An isoleucine on a helix, exposed enough for several binder side chains to gather around it, marks this site on the addiction module antidote protein, a HigA family member from Prevotellaceae. The binder was a nanobody, numbered here sequentially along its chain. Every effect described came from scoring a predicted interface, and neither structures nor outcomes were confirmed by experiment.

Target sequence: MAVHPGMMIKPELDERGISQKEFAKILGTQPSHLSEVLNGKRALTTELAVKIENAIGLPAKILLSAQTQYELESTVEDNQHETVALTIPVRDRNLLQELVRKFGWACVF

Starting nanobody: QVQLVESGGGLVQAGGSLRLSCAASGSIFNILTMGWYRQAPGKQRELVAVILRDGRTVYADSVEGRSTISSDNAKNTVYLQLSSLKPEDTAVYYCNALLRLYYYPGGYADYWGQGTQVTVSS

This is the structural model for those sequences.
């Protein structure tokens, strides 16, 4: 299962009560551009990651690491094979997302 | 440690105005953003206005044109001027500050005030 930066950013926006339209204004980017990044359809750039960090406190380094891992899994191997290699049961995949959201990627592997 | 003290809430008639204040104290020199959020009964918290470290301001659509966020950096205080108030603006208004923590690499601290009630009567 591949986690992209949007899976970390969207819950934080919801927790704070910030809409994606408002967040695009905060970041100074087009709403459609932001939506594509949040949905994994467009790569997160270093510039945008720094703006996100300064706006909501999610470290740019963690966001960019998630983007890189997402690209690696999409390019190299069948992502279903990597999902089977994780010892987390399928029912608990939401737990993985919550662990990454709360503690960052360093706590998962 | 940062403490946020809100003031200026109260009861006001529709069409009226209020000025909310949020004074920040403590270890405040690393503030990245300050802003105002609100939560009405039975609703999710929503952004009202935010002021960024570079001075840019962003407003929610629901208050655009009827609100002004400003700061007094000498007093570490952020103000929210609300005008043309409607009953829909009735909510608890919360001040928020986001800080970068230099002693904790990759660390950020999010501070919230206790809230101030704004009630708009028709």
């Amino acid at each position: 299962m591949a986690v992209h930066p949007g899976m970390m950013i969207k819950p934080e926006l919801d927790e704070r009560g910030i809409s994606q339209k408002e967040f695009a204004k905060i970041l100074g980017t087009q709403p459609s551009h932001l939506s594509e990044v949040l949905n994994g359809k467009r790569a997160l750039t270093t510039e945008l990651a720094v703006k996100i960090e300064n706006a909501i406190g999610l470290p740019a380094k963690i966001l960019l690491s998630a983007q890189t891992q997402y690209e690696l899994e999409s390019t190299v191997e069948d992502n279903q094979h990597e999902t089977v290699a994780l010892t987390i049961p399928v029912r608990d995949r939401n737990l993985l997302q919550e662990l990454v959201r709360k503690f960052g990627w360093a706590c998962v592997f | 440690q940062v403490q946020l003290v809100e003031s200026g809430g109260g009861l006001v008639q529709a069409g009226g105005s209020l000025r909310l204040s949020c004074a920040a104290s403590g270890s405040i020199f690393n503030i990245l953003t300050m802003g105002w959020y609100r939560q009405a009964p039975g609703k999710q918290r929503e952004l009202v206005a935010v002021i960024l470290r570079d001075g840019r301001t962003v407003y929610a659509d629901s208050v655009e044109g009827r609100s002004t966020i400003s700061s007094d950096n000498a007093k570490n205080t952020v103000y929210l001027q609300l005008s043309s108030l409607k009953p829909e603006d009735t909510a608890v208004y919360y001040c928020n500050a986001l800080l970068r923590l230099y002693y904790y690499p990759g660390g950020y601290a999010d501070y919230w005030g206790q809230g101030t009630q704004v009630t708009v009567s028709s």

That isoleucine, the target's Ile26, met the binder's CDR2. The binder's framework lay against target residues from Arg16 to Lys25, while CDR1 and CDR3 covered the helix end from Glu53 to Gly57. This starting design served as the current lead until a variant outperformed it.

The first variant, L98A/Y108R, altered CDR3, where Leu98 rested against the target's Ile56 and Gly57, and Tyr108 lay over Glu53 and Gly57 while hydrogen bonding to Glu53. Predicted affinity was lower, and no reliable pose emerged. Lost nonpolar surface at either position could have been responsible, and the possibility of pairing arginine with Glu53 did not rescue the combination.

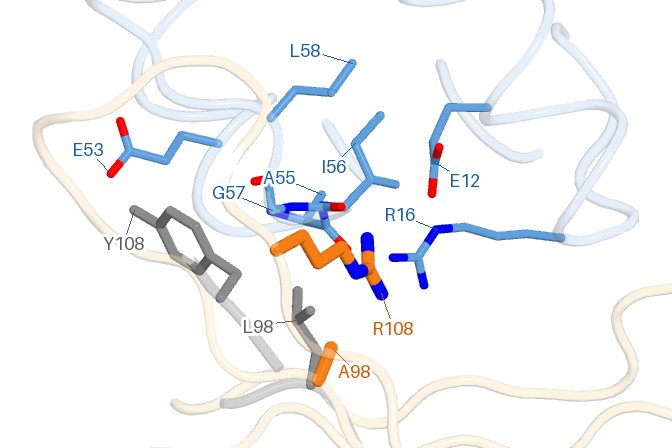
L98A/Y108R overlaid on the earlier pose near the target's Glu53, Ile56 and Gly57, with old side chains gray, new ones orange and target residues blue. In every panel, a dashed line is a polar contact in that particular model; the text follows the consensus of the predictions, so the two can differ.

L52E replaced a CDR2 leucine that leaned on the target's Ile26. The variant was expected to be a weaker binder and could not be placed with confidence. A carboxylate is costly to strip of water, and an isoleucine probably offered nothing in return.

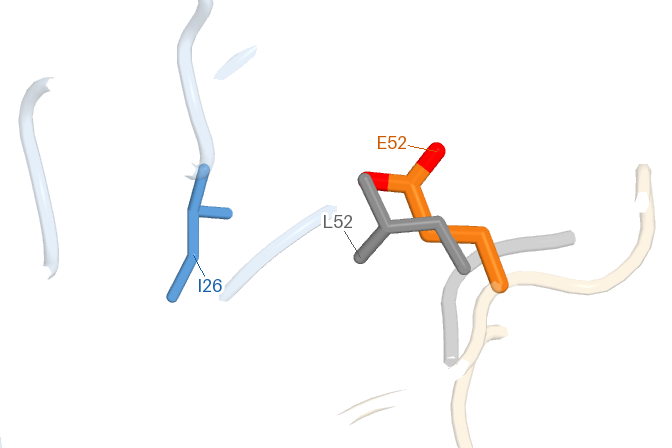
L52E overlaid on the earlier pose beside the target's Ile26.

In CDR1, L32Y put an aromatic ring in place of the leucine lying against the target's Asn54. Computed binding went down. The pose became uncertain, so crowding by the longer, stiffer tyrosine is only a possible explanation.

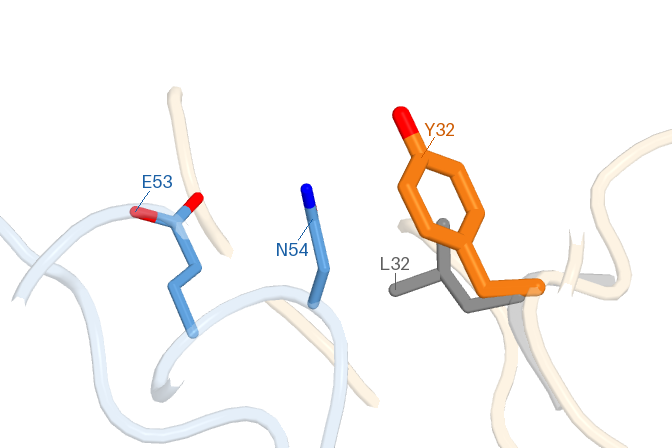
L32Y overlaid on the earlier pose near the target's Glu53 and Asn54.

G106L/Y108Q changed a CDR3 glycine that grazed the target's Pro59, along with the tyrosine over Glu53 and Gly57. This pair was predicted to bind more weakly, with no dependable pose. Leucine may have restricted the loop, or glutamine may have been a poor substitute for the ring.

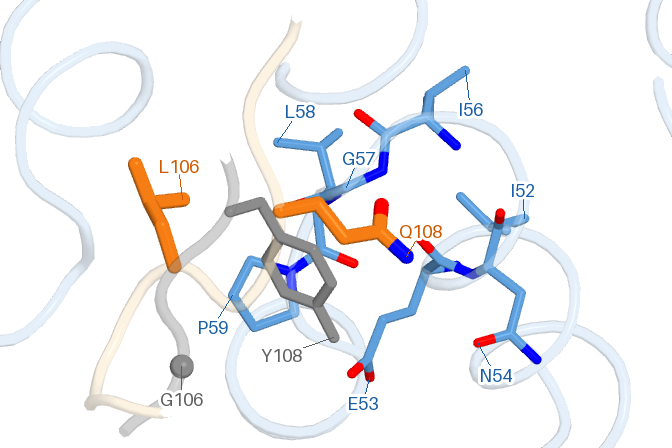
G106L/Y108Q overlaid on the earlier pose near the target's Glu53, Gly57 and Pro59.

Y108Q alone tested the tyrosine's contacts with the target's Glu53 and Gly57. Predicted affinity was again lower and the pose unresolved, so this mutation was harmful even without G106L. Glutamine can donate a hydrogen bond, which suggests that the tyrosine's flat, rigid surface also mattered.

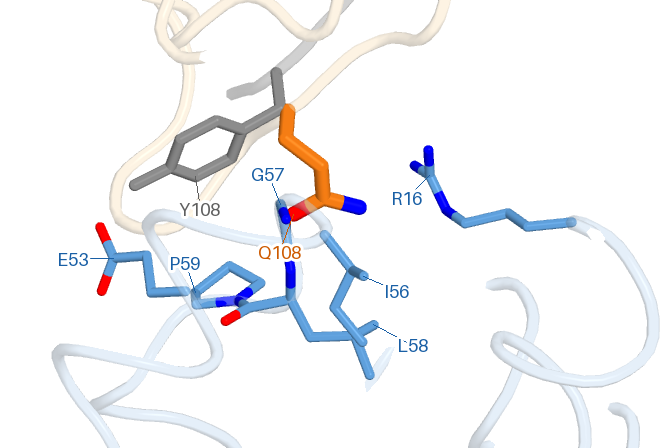
Y108Q overlaid on the earlier pose near the target's Glu53 and Gly57.

L52G removed the leucine side chain that touched the target's Ile26. Computed binding went down, and the binder found no settled position. With glutamate and glycine both unfavorable here, the likeliest common cause was lost hydrophobic contact.

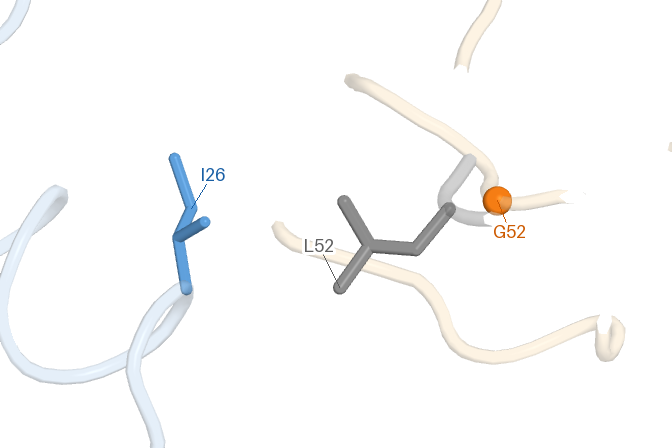
L52G overlaid on the earlier pose beside the target's Ile26.

D110A neutralized a CDR3 aspartate that formed a salt bridge with the target's Arg16 but also sat near the like charge of Glu12. The result was expected to be a weaker binder, and its pose was unreliable. The attraction to Arg16 was apparently worth more than relief from the repulsion.

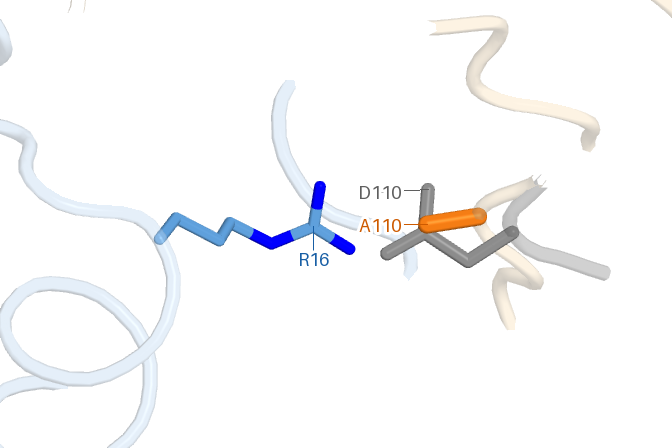
D110A overlaid on the earlier pose beside the target's Arg16.

T33N/Y108H paired a change at CDR1's Thr33, which only brushed the target's Asn54 and Ala55, with another replacement of the tyrosine over Glu53 and Gly57. Predicted affinity was much higher, and this became the current lead. Asn33 hydrogen bonded to the backbone of Asn54 and Ala55. His108 kept the tyrosine's contacts and added a hydrogen bond to the Gly57 backbone, although the binder's Glu64 lost its salt bridge to the target's Lys25.

A helix end leaves backbone carbonyls without their usual partners, so well-placed donors plausibly suited it. Histidine, unlike arginine or glutamine, also preserved an aromatic ring. Because the mutations arrived together, neither can take the credit alone.

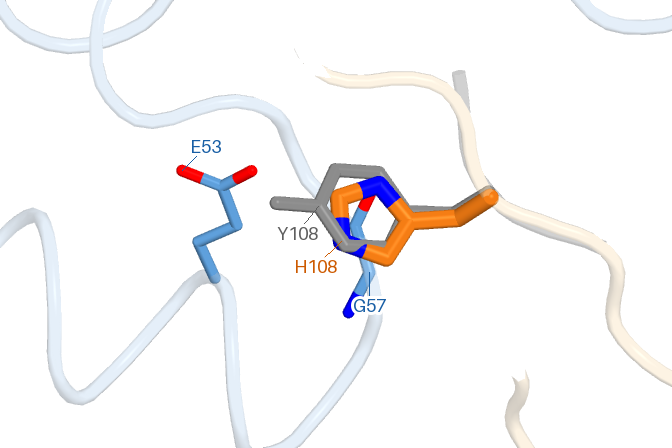
Y108H beside the target's Glu53 and Gly57, with the old binder overlaid on the new pose.

V58F enlarged a CDR2 valine nestled against the target's Lys25 and Ile26. Computed binding went down sharply relative to the new lead. Phenylalanine touched the same residues, but the pose shifted: Leu32 left the target's Asn54, Leu52 left Ile26, and Arg56 lost a hydrogen bond to the Lys25 backbone. The ring probably needed more room than was available and displaced its neighbors.

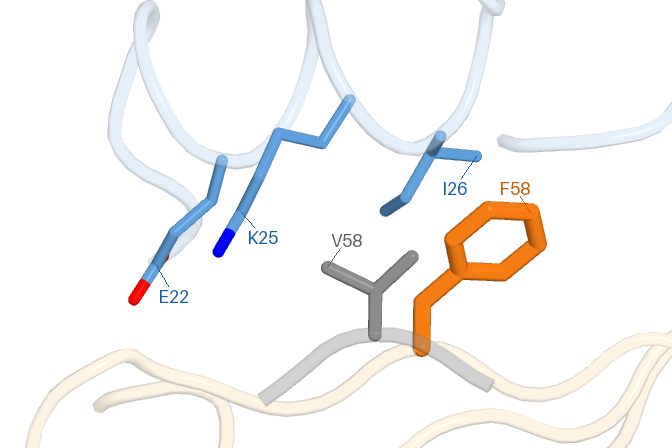
V58F beside the target's Glu22, Lys25 and Ile26.

G107A added a methyl group at a CDR3 position with no consistent target contact. The variant was predicted to bind far more weakly. Alanine just reached the target's Trp105 and the binder's Glu64 regained its salt bridge, neither of which explains the loss. The loop may have needed a backbone shape that glycine adopts most easily.

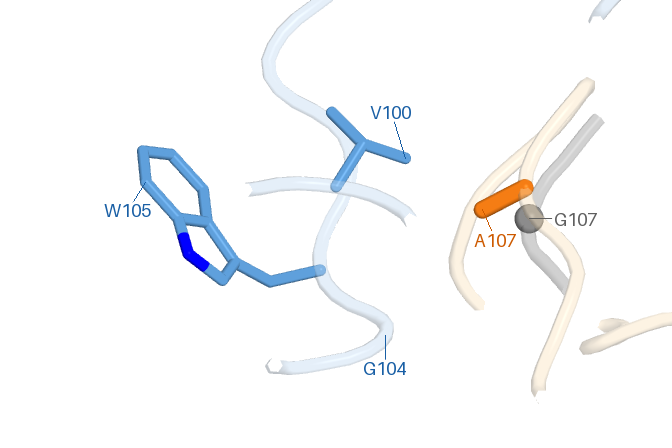
G107A near the target's Val100, Gly104 and Trp105.

G107F placed a large ring at the same glycine, which had no steady partner. Predicted affinity was much lower, and no trustworthy pose remained. That a small and a large side chain both fared badly supported a need for flexibility or free space here.

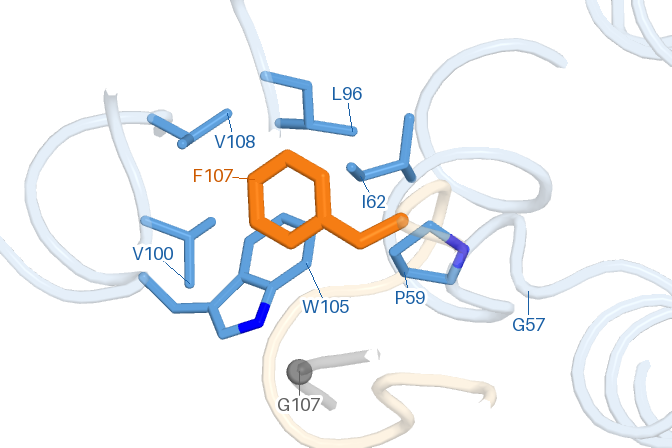
G107F overlaid on the earlier pose near the target's Pro59, Val100 and Trp105.

N96M exchanged an asparagine at the base of CDR3, in faint contact with the target's Arg16, for methionine. This was expected to be a much weaker binder, and its placement was uncertain. A longer, nonpolar chain may have disturbed the polar surroundings of Arg16, including its salt bridge with the binder's Asp110.

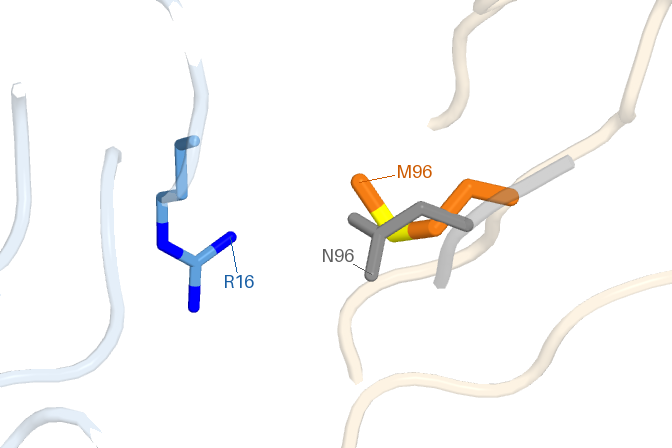
N96M beside the target's Arg16.

L98W/G106D changed the leucine now resting on the target's Ala55, Ile56 and Gly57, and the glycine skimming Glu53 and Pro59. Computed binding went down steeply, leaving no credible pose. Tryptophan could have overfilled the space, or aspartate could have been repelled by Glu53; the variant did not separate these possibilities.

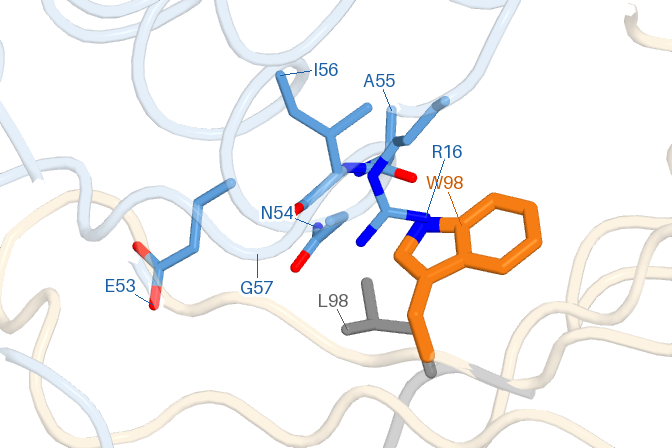
L98W/G106D overlaid on the earlier pose near the target's Glu53, Ala55, Ile56 and Gly57.

Y102P substituted proline for a CDR3 tyrosine that had no lasting contact with the target. The variant was predicted to bind more tightly and became the current lead, retaining T33N/Y108H. Proline made no steady contact either, though the salt bridge between the binder's Glu64 and the target's Lys25 returned. Since that bridge had also returned with G107A, it is an unconvincing explanation by itself. Proline may instead have stiffened the loop in a useful shape.

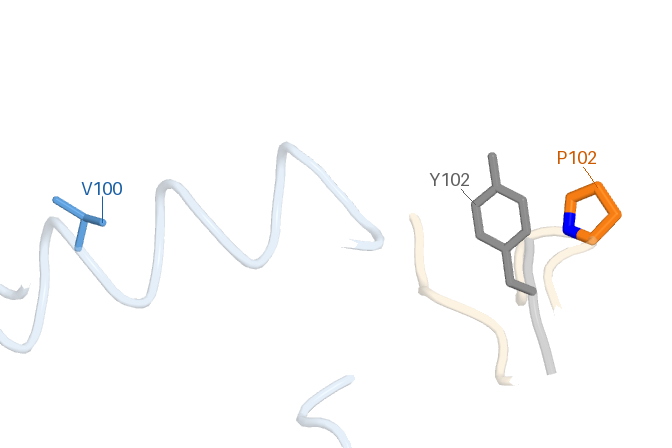
Y102P near the target's Val100.

I28T/R53S altered the binder's Ile28 in CDR1 and Arg53 in CDR2, neither of which regularly touched the target. Predicted affinity was essentially unchanged, and the pair was not kept. The new residues also stayed clear of the interface, presumably leaving little to gain or lose.

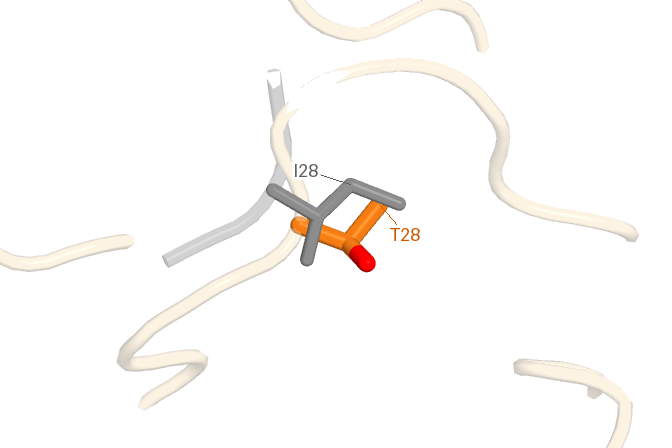
I28T, with no target residue near enough to be drawn.

Y104L replaced another CDR3 tyrosine without a stable target partner. Computed binding stayed about level, so the current lead stood. Leucine likewise made no steady contact, suggesting that the ring was dispensable here.

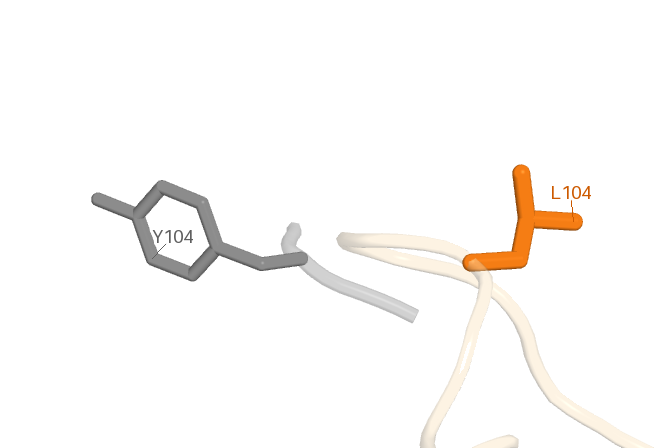
Y104L with the old binder overlaid on the new pose and no target residue near enough to be drawn.

N33D turned the asparagine that hydrogen bonded to the backbone of the target's Asn54 and Ala55 into an acid of nearly the same shape. Predicted affinity was far lower, with no well-defined pose. Aspartate lacks the amide's hydrogen bond donor and probably presented a negative charge to backbone carbonyls, so matching size was not enough.

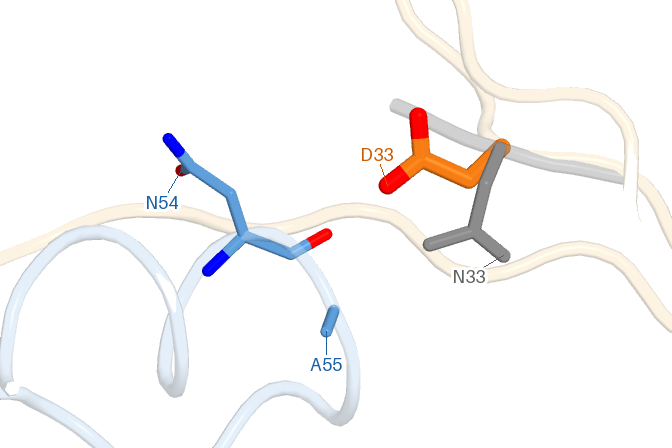
N33D overlaid on the earlier pose beside the target's Asn54 and Ala55.

N33T/H108Y restored the original residues while keeping Pro102, replacing the asparagine bonded to the target's Asn54 and Ala55 and the histidine over Glu53 and Gly57. It was expected to be a weaker binder than the current lead. Tyr108 made the same contacts that histidine made in this lead, whereas Thr33 hardly reached its neighbors. That hints at the lost backbone hydrogen bonds as the cause, although the double reversion did not isolate them.

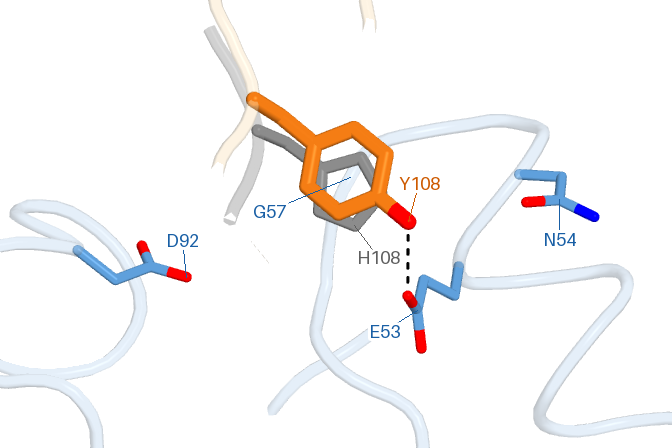
H108Y near the target's Glu53, Asn54 and Gly57.

N33F/R100G removed the same backbone-bonding asparagine together with CDR3's Arg100, which formed a salt bridge with the target's Glu53 and a hydrogen bond with Asn54. The variant was predicted to bind much more weakly and had no convincing pose. Both mutations took polar partners from the helix end, and either could have caused the loss.

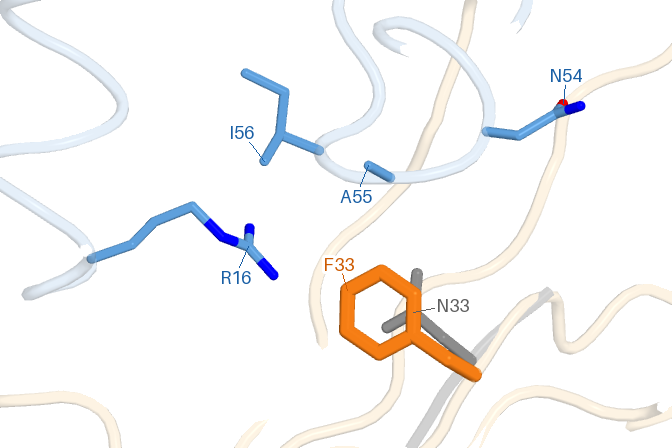
N33F overlaid on the earlier pose near the target's Asn54, Ala55 and Ile56.

The best design overall was therefore T33N/Y102P/Y108H, with a confidently modelled interface and a predicted affinity much higher than that of the starting nanobody.

Final nanobody: QVQLVESGGGLVQAGGSLRLSCAASGSIFNILNMGWYRQAPGKQRELVAVILRDGRTVYADSVEGRSTISSDNAKNTVYLQLSSLKPEDTAVYYCNALLRLPYYPGGHADYWGQGTQVTVSS

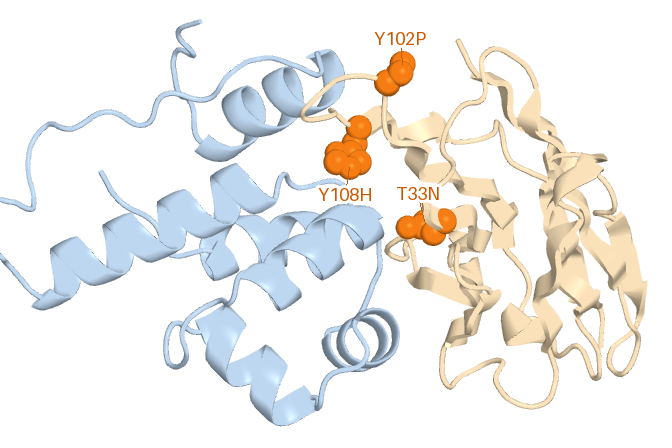
The final complex, with the target pale blue, the binder pale orange and the side chains changed by T33N/Y102P/Y108H as orange spheres.

For this target, the predictions favored close-fitting polar partners around the helix end from Glu53 to Gly57. On the binder, that meant a neutral amide at position 33 and a ring able to donate a hydrogen bond at 108, with asparagine and histidine the best combination tried. Arg100 paired with the target's Glu53, and leucines at 32 and 98 supplied packing, although the roles of Arg100 and Leu98 were never tested singly.

At the target's Ile26, the predictions favored modest aliphatic side chains, namely the binder's Leu52 and Val58. At Arg16, they favored an acid at binder position 110 and a small polar residue at 96. The binder's Tyr37, Leu47, Val50, Arg56, Asp61 and Glu64 completed the modelled interface but were never varied. Within CDR3, glycine at 107 and proline at 102 were preferred, perhaps for loop shape, while positions 28, 53 and 104 tolerated the changes tried. The predictions argued against aromatic bulk at binder positions 32 and 58, negative charge at 33 or 52, removing the leucine from the target's Ile26 or the acid from its Arg16, and adding a side chain at binder position 107.